User: What surface of the target does this minibinder cover? The target is a HIRAN domain-containing protein from Parafrankia.

Target sequence: MGRRWPTNAAGQTYGSLSDVDEAGDEPDLYLAQATNGRTGYLNRAECEAATGGTVSTLEEAAAWNRRLADLAAAGETISVPVYAEDGRTVVGRFEFANPAQGRVRPRPQRPPRSE

Starting binder: PHFNSLSELEEFFRLRMEELGPKRFRPESINEFRDGDNVIVSMPIIDDGILMRYELTIPESLEGRFTDFIEAFEAEAQ

In silico complex, binder last:
Amino acid sequence: MGRRWPTNAAGQTYGSLSDVDEAGDEPDLYLAQATNGRTGYLNRAECEAATGGTVSTLEEAAAWNRRLADLAAAGETISVPVYAEDGRTVVGRFEFANPAQGRVRPRPQRPPRSE
Amino acid sequence: PHFNSLSELEEFFRLRMEELGPKRFRPESINEFRDGDNVIVSMPIIDDGILMRYELTIPESLEGRFTDFIEAFEAEAQ
């Protein structure tokens, strides 16, 4: 049985990911620390969108990869607002790593012959 | 935190694993960025119920050993 989350005035559930018992039982807003040190909530749907979780077609995947490469070339991170409990007041930002920006652990690569 | 050896990193993860258990302390997405002779490793970690972005600095010479350790750690955690 999934966890019963409290709700804010907008009807959004909120809580900590450490209290999630099962996949798919996440609240709408989950507790996080912003880059400015303040504690608040990330909007789960915004995080999914910001990290490519809503990509479902090959065309979307190609556009997504181009977006990541463009951000990396500009020296920019992927970031989203961190909200107060009301789900709308911004208290800071949270940054996700962009795999196109840095060296991601090499996986399913043939051994380089010249390295 | 900044780590200068694999032993320091292993101890950090071991202590957090013992305190929180594998369901709550899980380095989910790990990315590496090169900065001179060092590698900056960025990972989201749930610490005391709060999702945080941890950044670690390790010498480039330890990058391969770090990669092997993290792969083993992820397999043990879930």
């Amino acid at each position: 049985m999934g966890r019963r989350w409290p709700t804010n005035a907008a009807g959004q559930t909120y809580g900590s990911l450490s209290d999630v018992d099962e996949a798919g039982d996440e609240p709408d807003l989950y507790l996080a620390q912003a880059t400015n040190g303040r504690t608040g909530y990330l909007n789960r749907a915004e995080c999914e969108a910001a990290t490519g979780g809503t990509v479902s077609t090959l065309e979307e995947a190609a556009a997504w990869n181009r977006r990541l490469a463009d951000l990396a070339a500009a020296g920019e991170t992927i970031s989203v607002p961190v909200y107060a409990e009301d789900g709308r007041t911004v208290v800071g930002r949270f940054e996700f790593a962009n795999p196109a920006q840095g060296r991601v652990r090499p996986r399913p690569q043939r051994p380089p012959r010249s390295e | 935190p900044h780590f200068n050896s694999l032993s320091e990193l292993e101890e950090f993860f071991r202590l957090r694993m013992e305190e929180l258990g594998p369901k709550r302390f899980r380095p989910e997405s790990i990315n590496e960025f090169r900065d001179g002779d060092n590698v900056i490793v960025s990972m989201p970690i749930i610490d005391d119920g709060i999702l945080m972005r941890y950044e670690l600095t390790i010498p480039e010479s330890l990058e391969g050993r770090f990669t092997d350790f993290i792969e083993a750690f992820e397999a043990e955690a879930q």

Advisor: The modelled site spans target strands, neighbouring loops and helical segments, although the 78-residue starting binder has no reliable placement there. Structures and rankings alike come from computed interface predictions, not measurements.

User: What does R24Y do in a binder loop?

Advisor: It ranks about the same, so the parent sequence, the best so far, stays. Y24 lies against target L17 and hydrogen bonds to its backbone, without evident benefit.

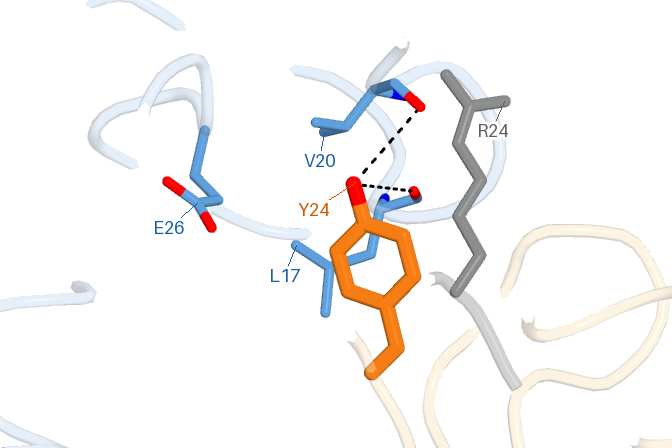
R24Y near target L17, V20 and E26, with the old side chain gray, the new orange and target residues blue. These views use one predicted model apiece and draw its polar contacts as dashes; the text counts only contacts that most of the models share.

User: And I70T, in the binder's second helix?

Advisor: The ranking holds level, and the change is dropped. The smaller, polar threonine makes no consistent contact with the target.

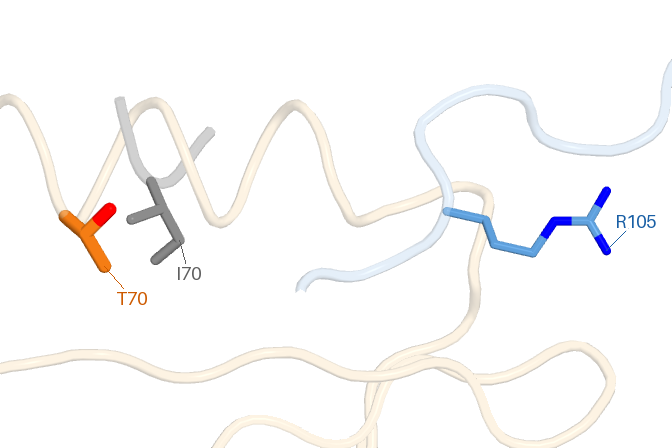
I70T with target R105.

User: What about E32A, in the first strand?

Advisor: This trial also ties with the parent sequence, so E32 stays. Alanine removes a negative charge and only grazes target G102.

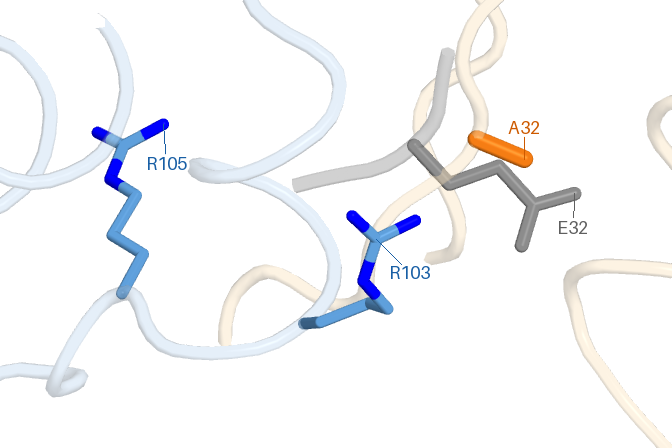
E32A with target R103 and R105.

User: How do I50V, L51V and R53Q fare together in the third strand?

Advisor: They rank about the same and are not kept. V50 rests on target L31, A32 and Q33. V51 meets target Y30, A32 and F94, with backbone hydrogen bonds to L31 and Q33, while binder Q53 also touches F94. This resembles strand pairing between the chains, but brings no gain here.

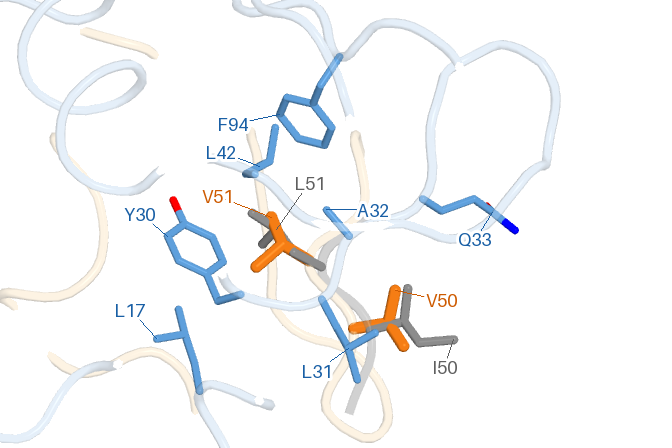
I50V and L51V with target Y30, L31, A32, Q33 and F94.

User: What does E74L do in the second helix?

Advisor: Predicted affinity is essentially unchanged, and E74 remains. The hydrophobic leucine finds no lasting partner on the target.

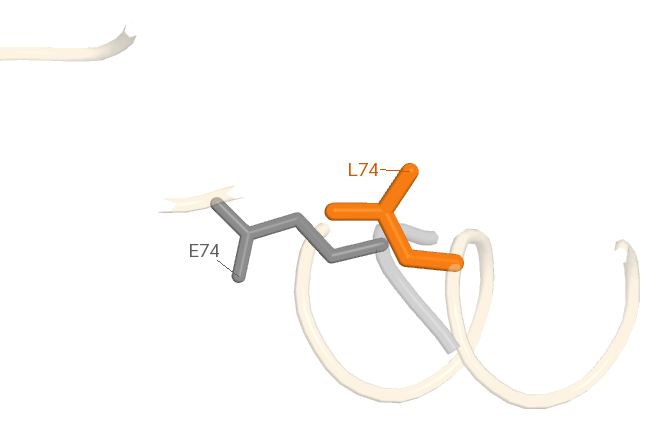
E74L, with no target residue close enough to draw.

User: What happens with F33V, S42Q and G49K?

Advisor: The design ranks better and becomes the parent sequence. In a binder loop, K49 forms a salt bridge with target D19, and both touches target S16 and makes a backbone hydrogen bond to it. Q42, in the second strand, lies against target A97, while V33, in the first, brushes target Q101 and G102. The charge pair may help settle the previously uncertain placement, but the trial isolates none of the three.

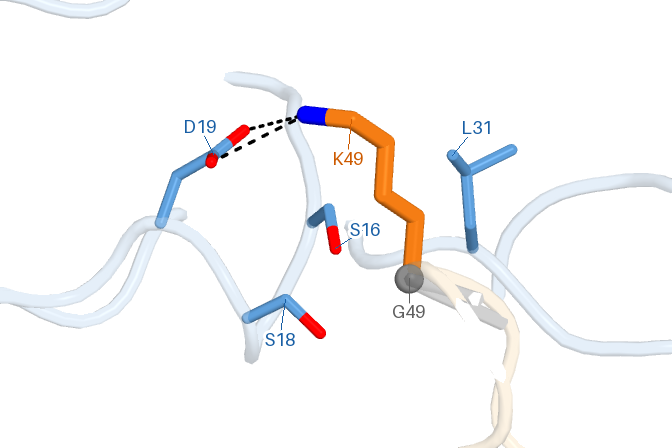
G49K with target S16, S18, D19 and L31.

User: And P44L, in the second strand?

Advisor: It ranks higher and is carried forward. Proline has no consistent target contact, whereas leucine nestles against target F94 and F96, although binder R53 loses its contact with F94 in this model. A hydrophobic side chain plausibly suits those aromatic rings, and replacing proline may also make the strand more regular.

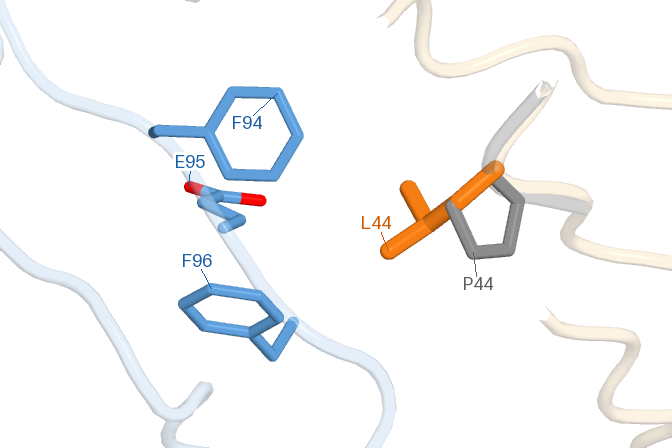
P44L with target F94, E95 and F96.

User: What comes of V33L?

Advisor: Predicted affinity is higher, so L33 joins the parent sequence. Both valine and leucine lie against target Q101. Leucine's longer reach may improve the fit, but the contacts alone do not explain the gain.

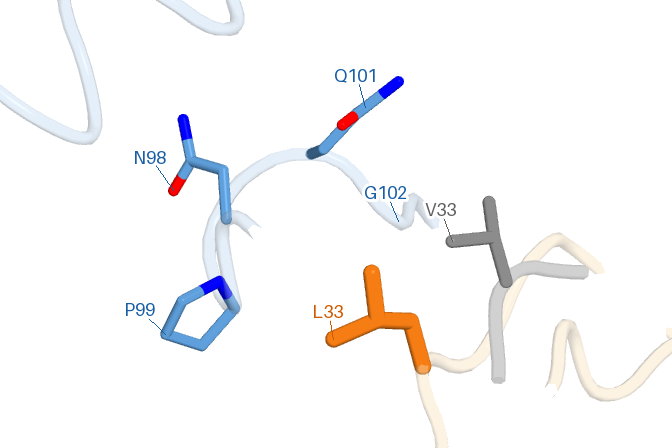
V33L with target N98, P99, Q101 and G102.

User: And L33I, at the same position?

Advisor: The two rank alike, and leucine stays. Isoleucine keeps the contact with target Q101, and binder P27 gains a backbone hydrogen bond to target R107. Since the isomers tie and valine trails leucine, size may matter more than branching here.

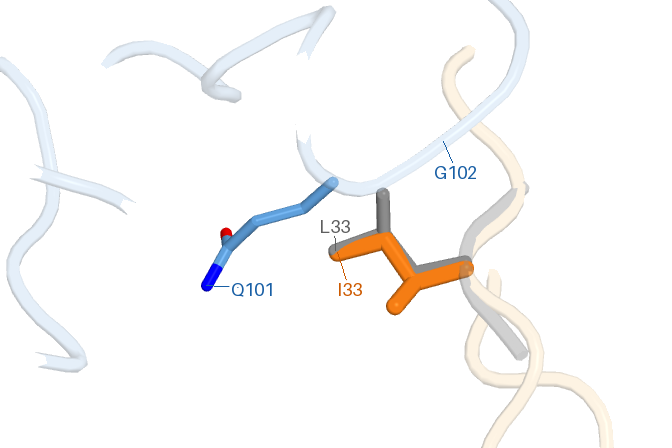
L33I with target Q101 and G102.

User: How does the combination of P1T, I50E and L51Q fare?

Advisor: It ranks far worse and is discarded, as the binder can no longer be placed reliably. In the parent sequence, P1 only grazes target Q33, but I50 rests on target A32, Q33 and T39. L51 meets target A32 and F94 and pairs its backbone with L31 and Q33. Putting charged and polar groups into this packed strand is the likely cause, though the changes are not tested separately.

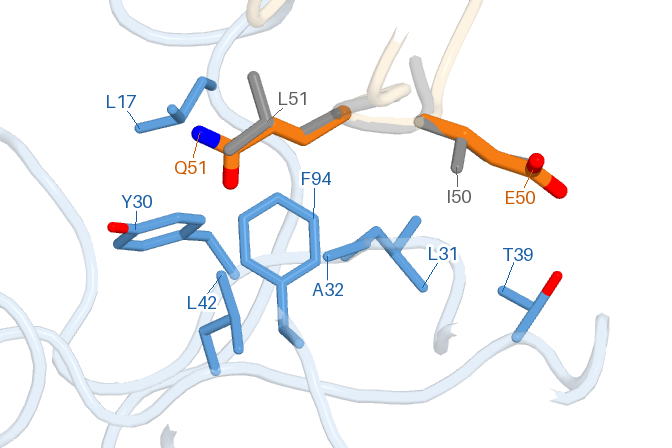
I50E and L51Q, overlaid on the parent sequence's pose, with target L31, A32, T39 and F94.

User: What about R34N, in the first strand?

Advisor: The ranking hardly moves, and R34 is retained. Arginine skims target G102 and R103, and asparagine skims only R103. Removing a positive charge beside a target arginine brings no evident reward.

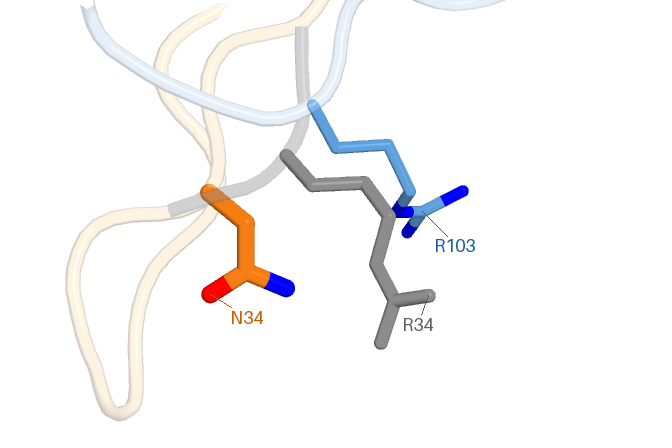
R34N with target R103.

User: And D35E, next door?

Advisor: This trial comes out level, leaving D35 in place. Neither acidic side chain holds a contact with the target, despite glutamate's extra length.

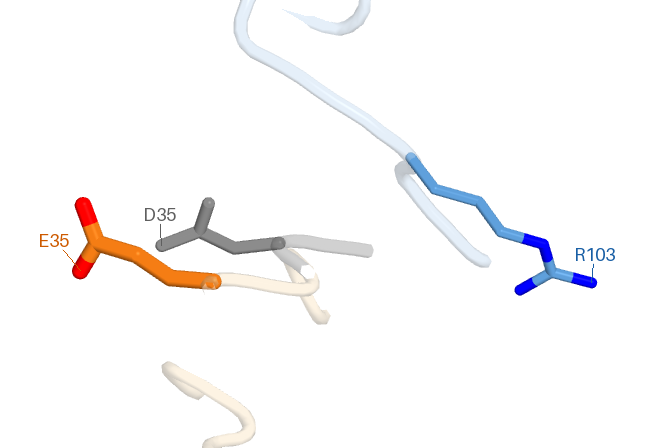
D35E with target R103.

User: What does R34H do?

Advisor: It ranks neither higher nor lower and is not adopted. Like asparagine, histidine only brushes target R103, suggesting that this position contributes little.

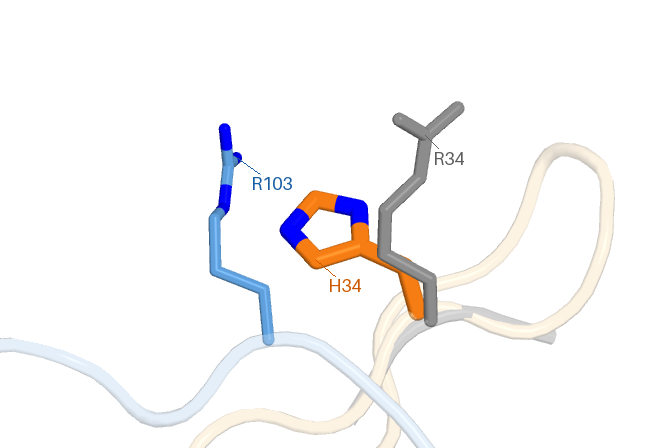
R34H with target R103.

User: How about R53A, in the third strand?

Advisor: Predicted affinity stays about the same, so the parent sequence keeps R53. There, arginine lies along target F94 and E95 and hydrogen bonds to the E95 backbone. Alanine retains only the F94 contact, and binder R34 now sits near the similarly charged target R105. The long side chain and its hydrogen bond appear dispensable.

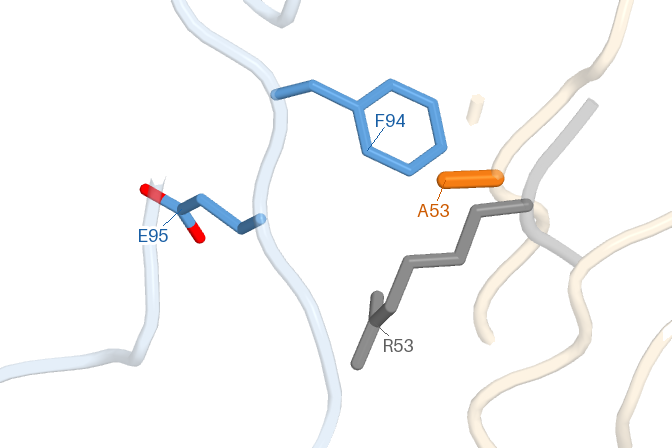
R53A with target F94 and E95.

User: What follows from R26K, N31F and R34Y, all in the first strand?

Advisor: The design ranks far lower, loses its reliable placement and is set aside. In the parent sequence, R26 hydrogen bonds to the backbone of target L17, N31 rests on target A97, and R34 grazes target G102 and R103. Lysine may not reproduce arginine's hydrogen bond, or phenylalanine may be too bulky beside A97. Position 34 tolerates asparagine and histidine, but that does not clear the larger tyrosine, so the cause remains open.

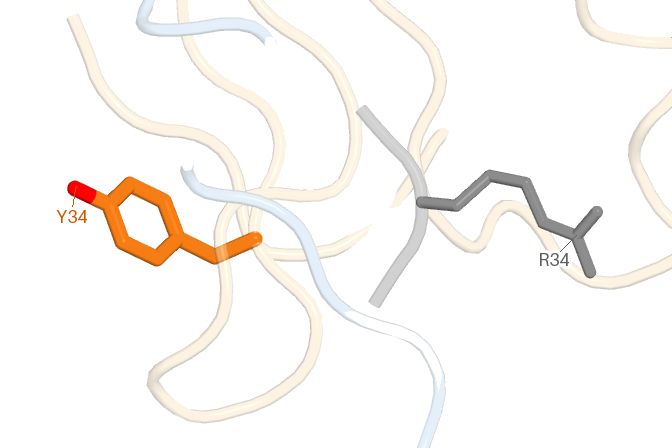
R34Y, overlaid on the parent sequence's pose, with no target residue close enough to draw.

User: What does R24Y do in the current parent sequence?

Advisor: It ranks better and is kept. R24 has no consistent target contact, whereas Y24 lies against target S18, and binder K49 also gains contact with S18. The same change is neutral in the starting binder, so the aromatic ring may help only once the rest of the interface positions it.

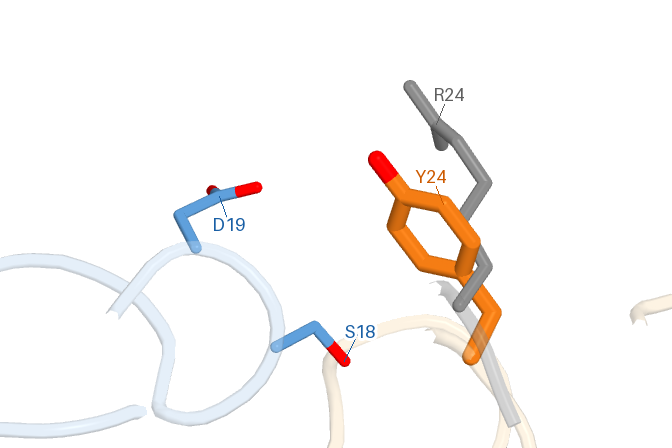
R24Y with target S18 and D19.

User: Which design ranks highest overall?

Advisor: The one carrying R24Y, F33L, S42Q, P44L and G49K. It ranks far better than the start, and its interface is predicted with confidence.

Final binder: PHFNSLSELEEFFRLRMEELGPKYFRPESINELRDGDNVIVQMLIIDDKILMRYELTIPESLEGRFTDFIEAFEAEAQ

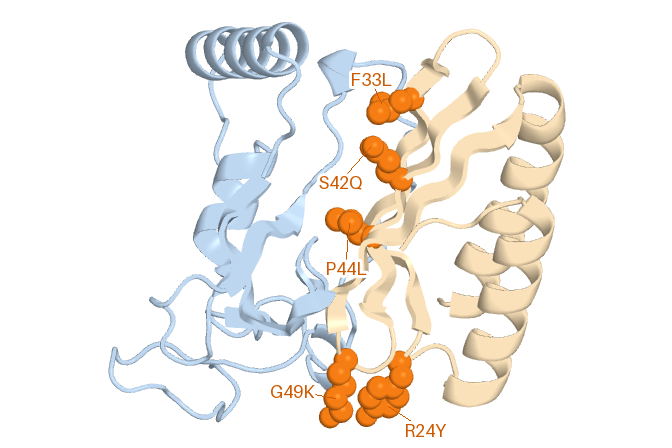
The final complex, with the target pale blue, the binder pale orange and side chains that differ from the start as orange spheres.

User: What does this target want from a binder?

Advisor: The predictions favor a binder strand that pairs its backbone with target L31 and Q33, with hydrophobic I50 and L51 covering target A32. Nearby, they favor leucine at binder position 44 against target F94 and F96, and leucine or isoleucine over valine at 33, against target Q101.

Around target residues 16 to 19, the favored design has positive K49 pairing with D19, aromatic Y24 on S18, hydrophobic I46 on L17 and S18, and R26 hydrogen bonding to the L17 backbone. Of these, only Y24 is tested alone. The single changes tried at binder positions 32, 34, 35, 53, 70 and 74 make little difference.

The predictions argue against charged or polar replacements at binder positions 50 and 51, and against disturbing R26 while adding aromatic bulk at 31 and 34, though both warnings rest on combined changes.